# Substitutions in a minibinder against a DUF4926 domain-containing protein

Target, a bacterial DUF4926 domain-containing protein: MKLLDVVALLEDLPELGLYRGQVGTIVEQYEPTVFEVEFSDNTGQAYALETLREEQLMVLHHYPLEPNKIAS

Starting binder: MSFEEILELVRRFAEKKKDDPHLAIPIRGLANAVLEIIENRAAGGSYEEYEELVARVKRMIAIIRIKMVNRGVDTSDIDYISREFNALVGN

In silico complex, binder last:
């Protein structure tokens, strides 16, 4: 998990107005497992900026990292 | 102001905000990033490494300020730190 990874929140954080499944981008790393995440809507507008731990997040592969082909 | 004096400002700021973990953790990260500059200078590290550490501190200051604004928190402490840091590194 690294800077600019796209991540999903794995748990509800209602005190922050954030809920499981919301999507953000890692914009800073403070410690090996502690990150700043900028949450954006589907128009790209940021609506939250929160410090979260690695275990609260799942890396999403929003775009293909390598071309996929039909396996033979 | 020296990097050591700026580190002291950041540590006092961290103490003021210790009861809000959403600010306390980023401010502690900022303190650690300033300390990395101090250690780089003492060890004779490269100018390229120094510039990278400076850029990281500037990014952390910007993030912390945004978080304070979003939470309705007075930004005077981070603004003062930002001004003194920029003056020291030549903006």

All structures and binding outcomes here were predicted by computation, and none was measured.

## Met60Asn + Lys67Arg

With Met60Asn + Lys67Arg swapped in, the binder ended up far weaker in the prediction. Its Met60 had packed against the target's Glu28 and Tyr30. Lys67, also in helix 3, had packed against the target's Glu36 and Leu49, forming a salt bridge with the former and a hydrogen bond to the latter's backbone. The mutant could not be placed reliably, and either substitution could have been responsible.

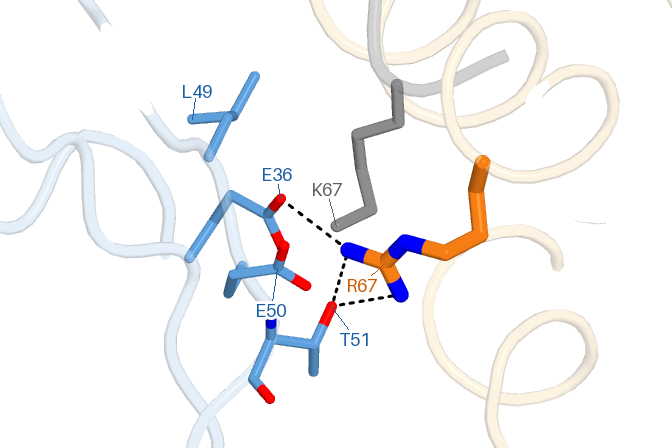
Lys67Arg near target Glu36, Leu49, Glu50 and Thr51, with the old side chain gray, the new one orange and target residues blue. The close-ups each come from a single predicted structure, whose polar contacts are dashed; a bond that most other predictions lack is treated as absent in the text.

## Arg59Tyr

After Arg59Tyr, predicted affinity was lower. This helix 3 arginine had formed a salt bridge with the target's Glu28, whereas the uncharged tyrosine packed against target Val27. The binder's Ile25 also gained contact with target Tyr30, but the added packing apparently did not repay the lost charge pair.

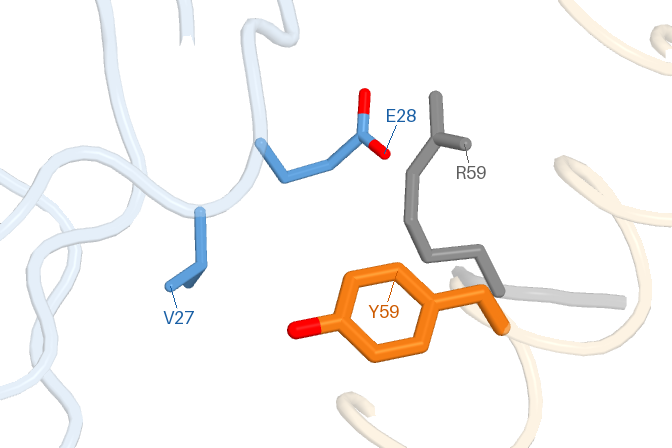
Arg59Tyr with target Val27 and Glu28.

## Pro26Arg

The Pro26Arg mutant was modelled as a far worse binder than the best design so far, still the starting sequence. Pro26, in helix 2, had rested against the target's Tyr30. Arginine left no dependable binding arrangement, perhaps because a long, charged chain could not fit where the compact proline ring had sat.

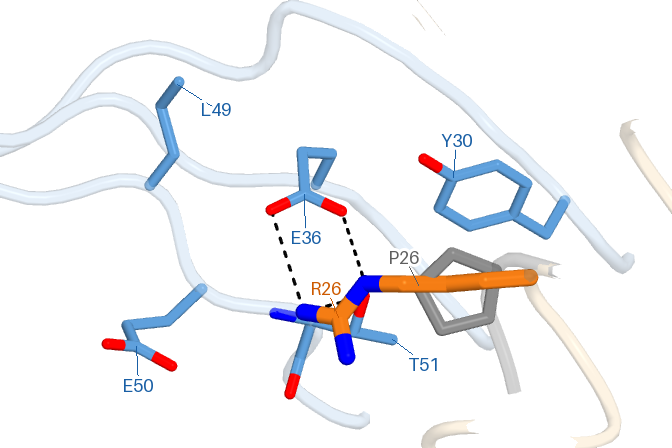
Pro26Arg with target Tyr30, Glu36, Leu49, Glu50 and Thr51.

## Ile66Thr + Ser82Ala

Ile66Thr + Ser82Ala was predicted to benefit binding, and this mutant became the best design so far. In helix 3, the smaller, more polar threonine kept isoleucine's packing against the target's Leu49. Binder position 82, in helix 4, had no lasting target contact as serine or alanine. The binder's Ile25 gained packing against target Tyr30, but so had it with Arg59Tyr, so the contacts did not clearly explain the gain or assign it to either substitution.

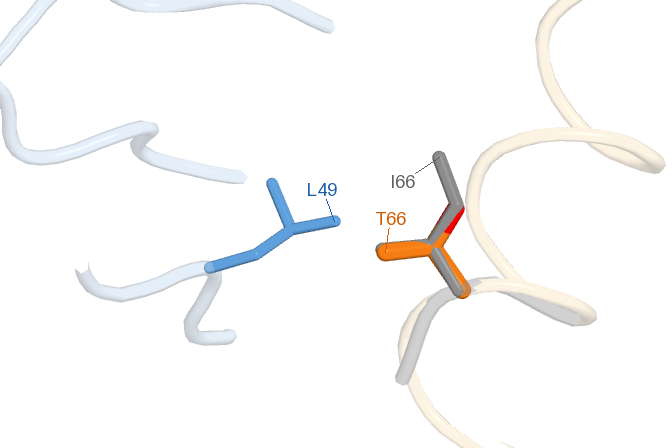
Ile66Thr with target Leu49.

## Lys67Asp

Swapping in Lys67Asp gave a far weaker predicted binder, with no trustworthy model of the complex. In the best design so far, Lys67 made its contacts with the target's Glu36 and Leu49 and also hydrogen-bonded to target Thr51. Aspartate probably failed because it is short, cannot donate hydrogen bonds and would repel Glu36.

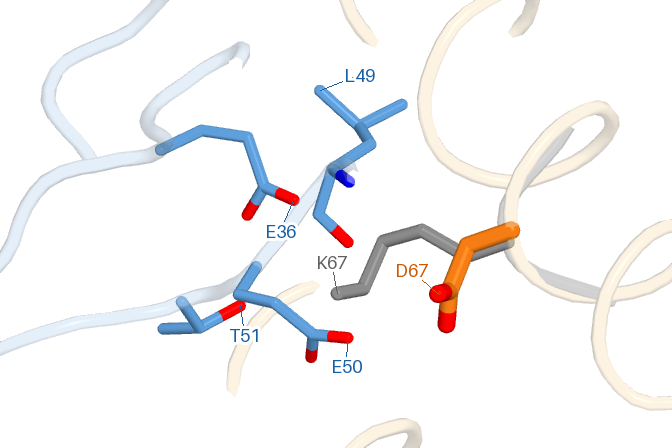
Lys67Asp, laid onto the earlier design's pose, with target Glu36, Leu49, Glu50 and Thr51.

## Lys67Arg + Arg71Met

After Lys67Arg + Arg71Met, computed affinity was far lower, and the binder's placement was uncertain. Methionine removed the charge with which Arg71, in helix 3, had paired with the target's Glu50. Both mutants containing Arg67 had now fared badly despite keeping a positive charge there. That hinted that lysine's slimmer tip mattered, although Lys67Arg was never tested alone.

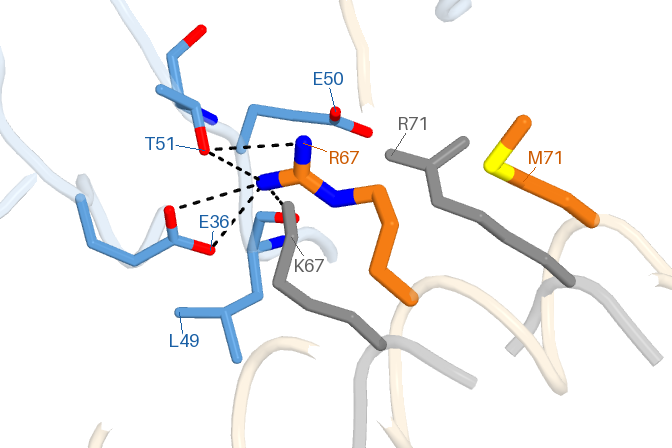
Lys67Arg + Arg71Met with target Glu36, Leu49, Glu50 and Thr51.

## Arg56Glu

The Arg56Glu mutant was predicted to bind worse than the best design so far. Arg56, in helix 3, had formed a salt bridge with the target's Glu28 and a hydrogen bond to the backbone of target Gln29. Glutamate lost both and put a negative charge beside Glu28, plausibly turning attraction into repulsion.

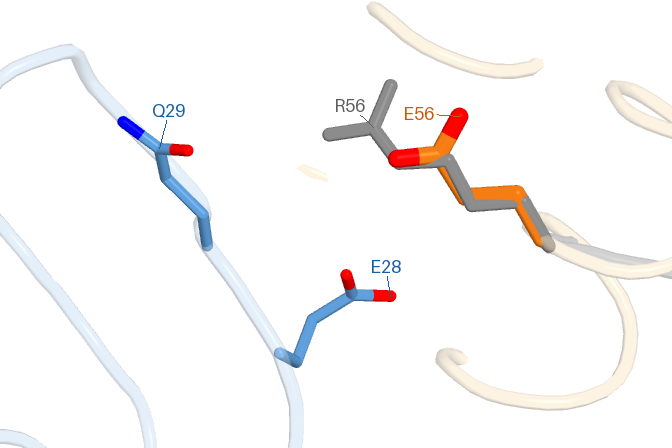
Arg56Glu with target Glu28 and Gln29.

## Ile63Phe

Ile63Phe was computed to be detrimental to binding. Ile63, in helix 3, had packed against the target's Val27, Glu28 and Glu36. Phenylalanine kept the first two but traded Glu36 for Leu49, while the binder's Lys67 gained a salt bridge with target Glu50. The large, flat ring may have fitted this strand surface less well than the branched isoleucine.

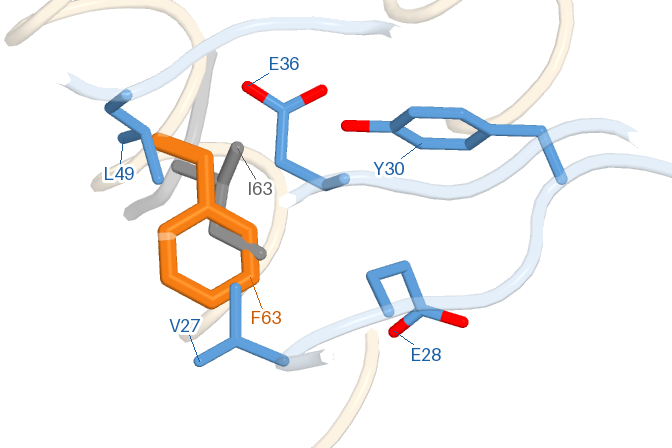
Ile63Phe with target Val27, Glu28, Tyr30, Glu36 and Leu49.

## Arg56Glu + Arg71Ile

With Arg56Glu + Arg71Ile, the binder ended up weaker in the model. Its Glu56 again sat close to the like-charged target Glu28, and Ile71 gave up the salt bridge to target Glu50 without finding another partner. Since Arg56Glu alone had already been unfavorable, this said little about position 71.

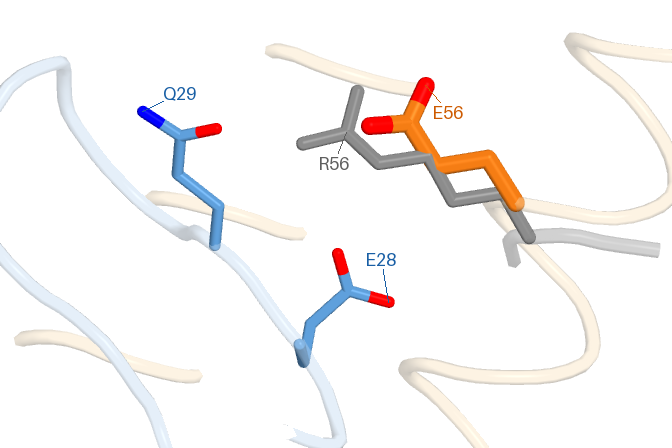
Arg56Glu with target Glu28 and Gln29.

## Arg59His + Ile63Arg

After Arg59His + Ile63Arg, expected affinity was lower. The binder's His59, shorter and mostly uncharged, lost the salt bridge to the target's Glu28. Its Arg63 formed one with that same glutamate and still touched target Val27, but lacked isoleucine's packing against Glu28 and Glu36. Moving the charge along the helix apparently could not replace the original combination of charge and packing.

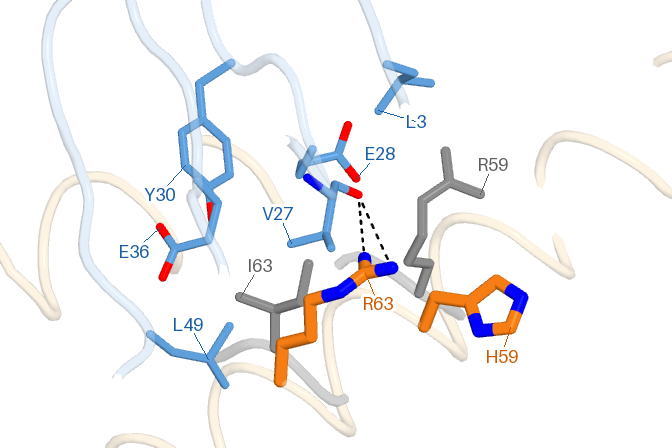
Arg59His + Ile63Arg with target Leu3, Val27, Glu28, Tyr30, Glu36 and Leu49.

## Ile25Ala + Lys67Glu

The Ile25Ala + Lys67Glu mutant was a far worse predicted binder than the best design so far and had no convincing docked position. Ile25, in helix 2, had packed against the target's Tyr30, Val34 and Thr51, a patch that alanine's methyl group could hardly cover. Glu67 repeated the charge reversal near target Glu36, which might have been enough by itself, judging from Lys67Asp.

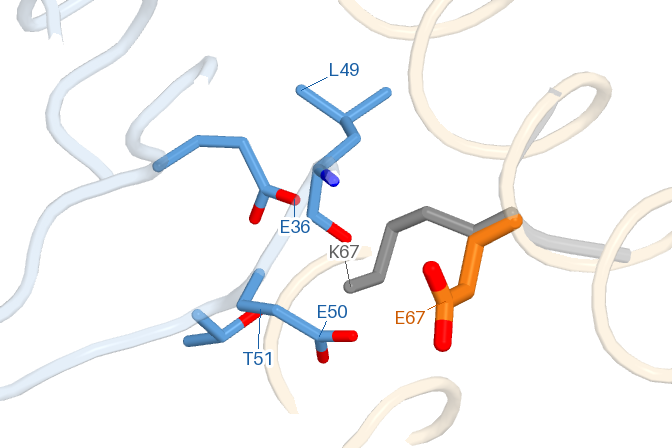
Lys67Glu, laid onto the earlier design's pose, with target Glu36, Leu49, Glu50 and Thr51.

## Ile63Lys

Ile63Lys was predicted to be severely detrimental, leaving the complex without a reliable structure. A positive charge might seem suited to the target's Glu28 and Glu36, but isoleucine had been packing against them and Val27. Glutamate has a nonpolar stem as well as a charged tip, and this position seemed to need a snug hydrophobic fit more than an opposite charge.

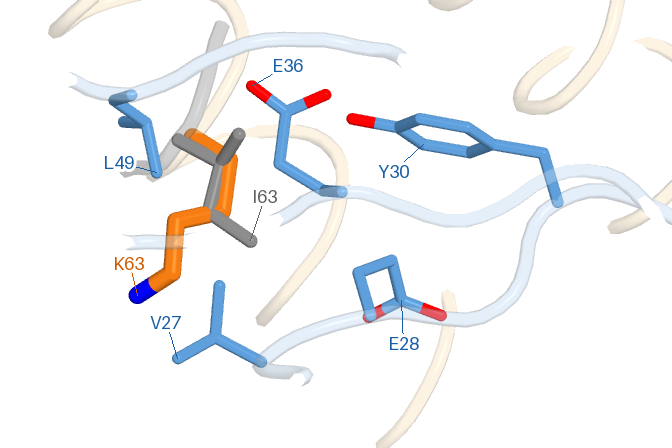
Ile63Lys with target Val27, Glu28, Tyr30, Glu36 and Leu49.

## Ile63Thr + Lys67Leu

Swapping in Ile63Thr + Lys67Leu left the binder far weaker by prediction, with its position on the target unresolved. Threonine offered less nonpolar surface to the target's Val27, Glu28 and Glu36. Leucine could in principle pack against target Leu49, but could not supply lysine's salt bridge or side-chain hydrogen bonds. The two effects could not be separated.

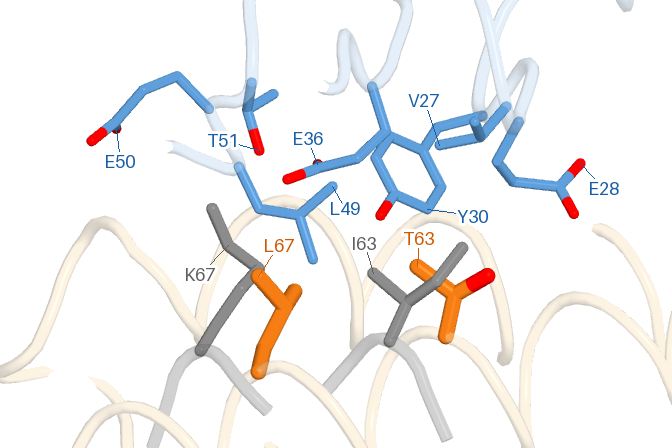
Ile63Thr + Lys67Leu with target Val27, Glu28, Tyr30, Glu36, Leu49, Glu50 and Thr51.

## Pro26Asn + Arg71Pro

After Pro26Asn + Arg71Pro, modelled affinity was lower. The binder's Asn26 kept the packing against target Tyr30 and added hydrogen bonds to Tyr30, Glu36 and Thr51. However, Pro71 lost the salt bridge to target Glu50, and proline tends to distort helices. The binder's Ile25 also lost contact with Tyr30, while its Lys67 lost the Glu36 packing and the bond to Leu49's backbone. These losses may have outweighed the new bonds.

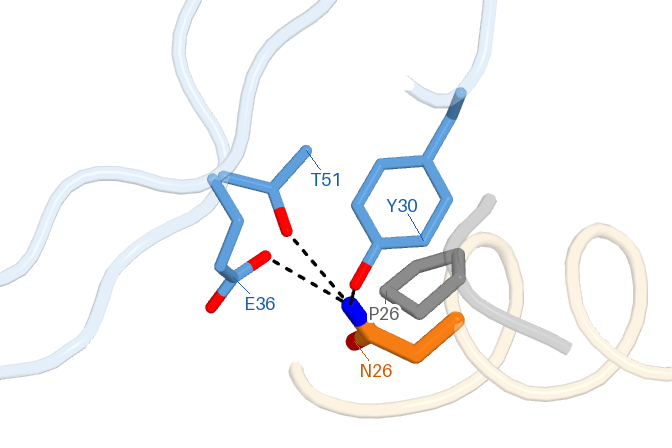
Pro26Asn with target Tyr30, Glu36 and Thr51.

## Met60Phe

The Met60Phe mutant was computed to bind far worse than the best design so far. Phenylalanine packed against the target's Glu28 and Tyr30 just as methionine had, so the contacts did not explain the drop. A rigid ring may have been unable to follow the surface as the flexible methionine did.

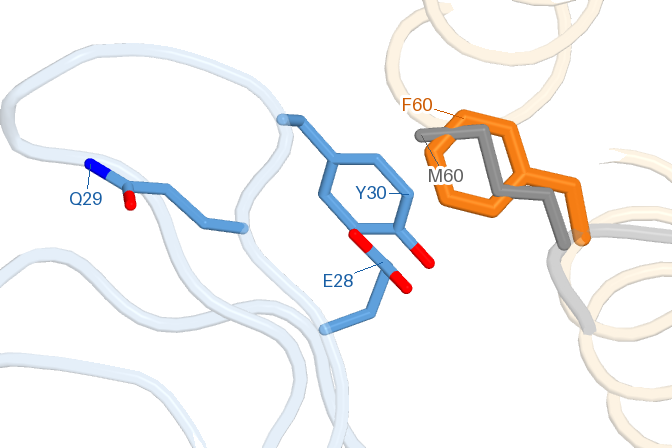
Met60Phe with target Glu28, Gln29 and Tyr30.

## Asp20His

Asp20His was predicted to help binding and was carried forward into the best design so far. Neither residue at this binder loop position touched the target consistently, so the contacts offered no explanation. Removing a negative charge might have eased long-range repulsion from the target's acidic face.

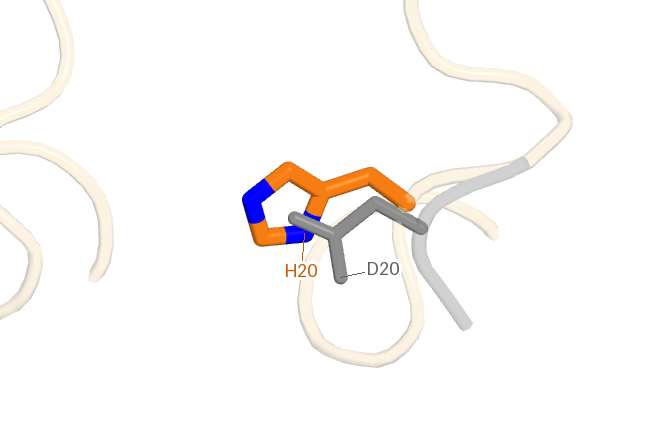
Asp20His, with no target residue close enough to be drawn.

## Ile25Ala + Pro26Leu

With Ile25Ala + Pro26Leu swapped in, the binder ended up far weaker in the prediction, and no credible bound arrangement emerged. Alanine shortened the side chain that had covered the target's Tyr30, Val34 and Thr51, while leucine added bulk where proline had met Tyr30. A gap, crowding or both could have spoiled the fit of helix 2.

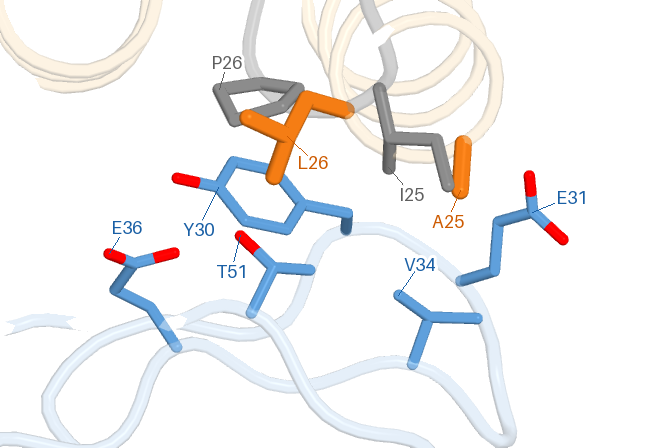
Ile25Ala + Pro26Leu with target Tyr30, Glu31, Val34, Glu36 and Thr51.

## Ile64Leu + Arg71Tyr

After Ile64Leu + Arg71Tyr, predicted affinity was higher, and both substitutions were kept. Binder position 64, in helix 3, made no persistent target contact before or after. Tyr71 replaced arginine's salt bridge to the target's Glu50 with a hydrogen bond, and the binder's Lys67 gained a salt bridge to that glutamate. Glu50 thus had both a polar and a charged partner, which may have helped, although neither substitution was tested alone.

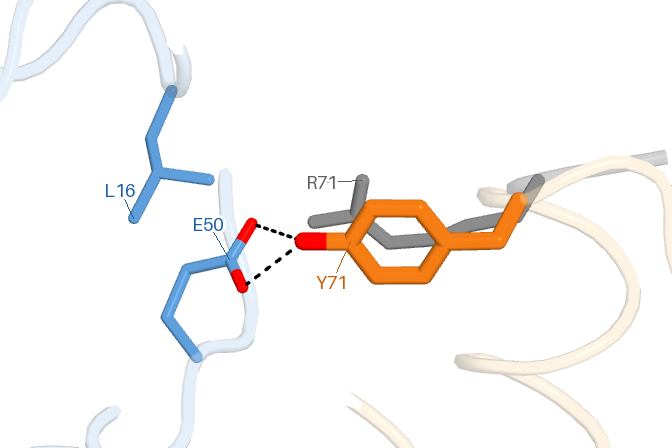
Arg71Tyr with target Leu16 and Glu50.

## The final design

The best design overall carried Asp20His + Ile64Leu + Ile66Thr + Arg71Tyr + Ser82Ala. It was predicted to bind far better than the starting design, through a confidently modelled interface.

Final binder: MSFEEILELVRRFAEKKKDHPHLAIPIRGLANAVLEIIENRAAGGSYEEYEELVARVKRMIAILRTKMVNYGVDTSDIDYIAREFNALVGN

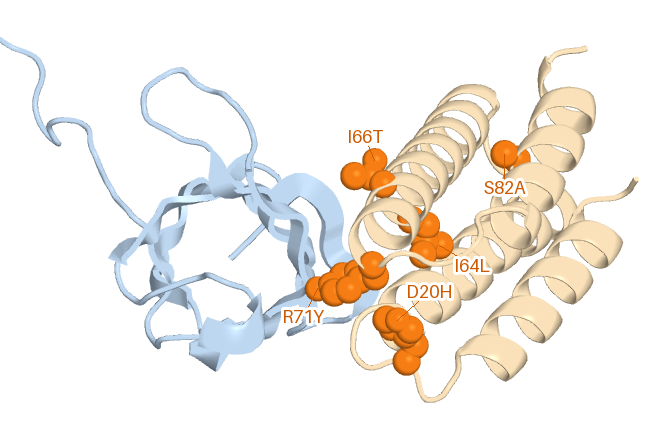
The whole final complex, with the target pale blue, the binder pale orange and side chains that differ from the start as orange spheres.

## What the predictions favored for this target

The predictions favored positive charges facing the target's glutamates, set around closely fitted nonpolar side chains. The binder's Lys67 appeared central, pairing with target Glu36 and Glu50 and bonding to the backbone of Leu49. Every mutant that replaced it did far worse, even with arginine. Binder Arg56 and Arg59 were favored opposite target Glu28, while Arg28, never varied, paired with target Glu31.

For packing, the models preferred the binder's branched Ile63 against target Val27, Glu28 and Glu36, and its flexible Met60 and compact Pro26 against Tyr30. They also favored keeping Ile25 over target Tyr30, Val34 and Thr51, though it was only changed in combination. There was more freedom at binder positions 66 and 71, where threonine sufficed against target Leu49 and tyrosine could hydrogen-bond to Glu50.

The predictions argued against acidic residues at binder positions 56 and 67, aromatic rings at 59, 60 and 63, and long positive side chains at 26 and 63, even though target glutamates lay nearby.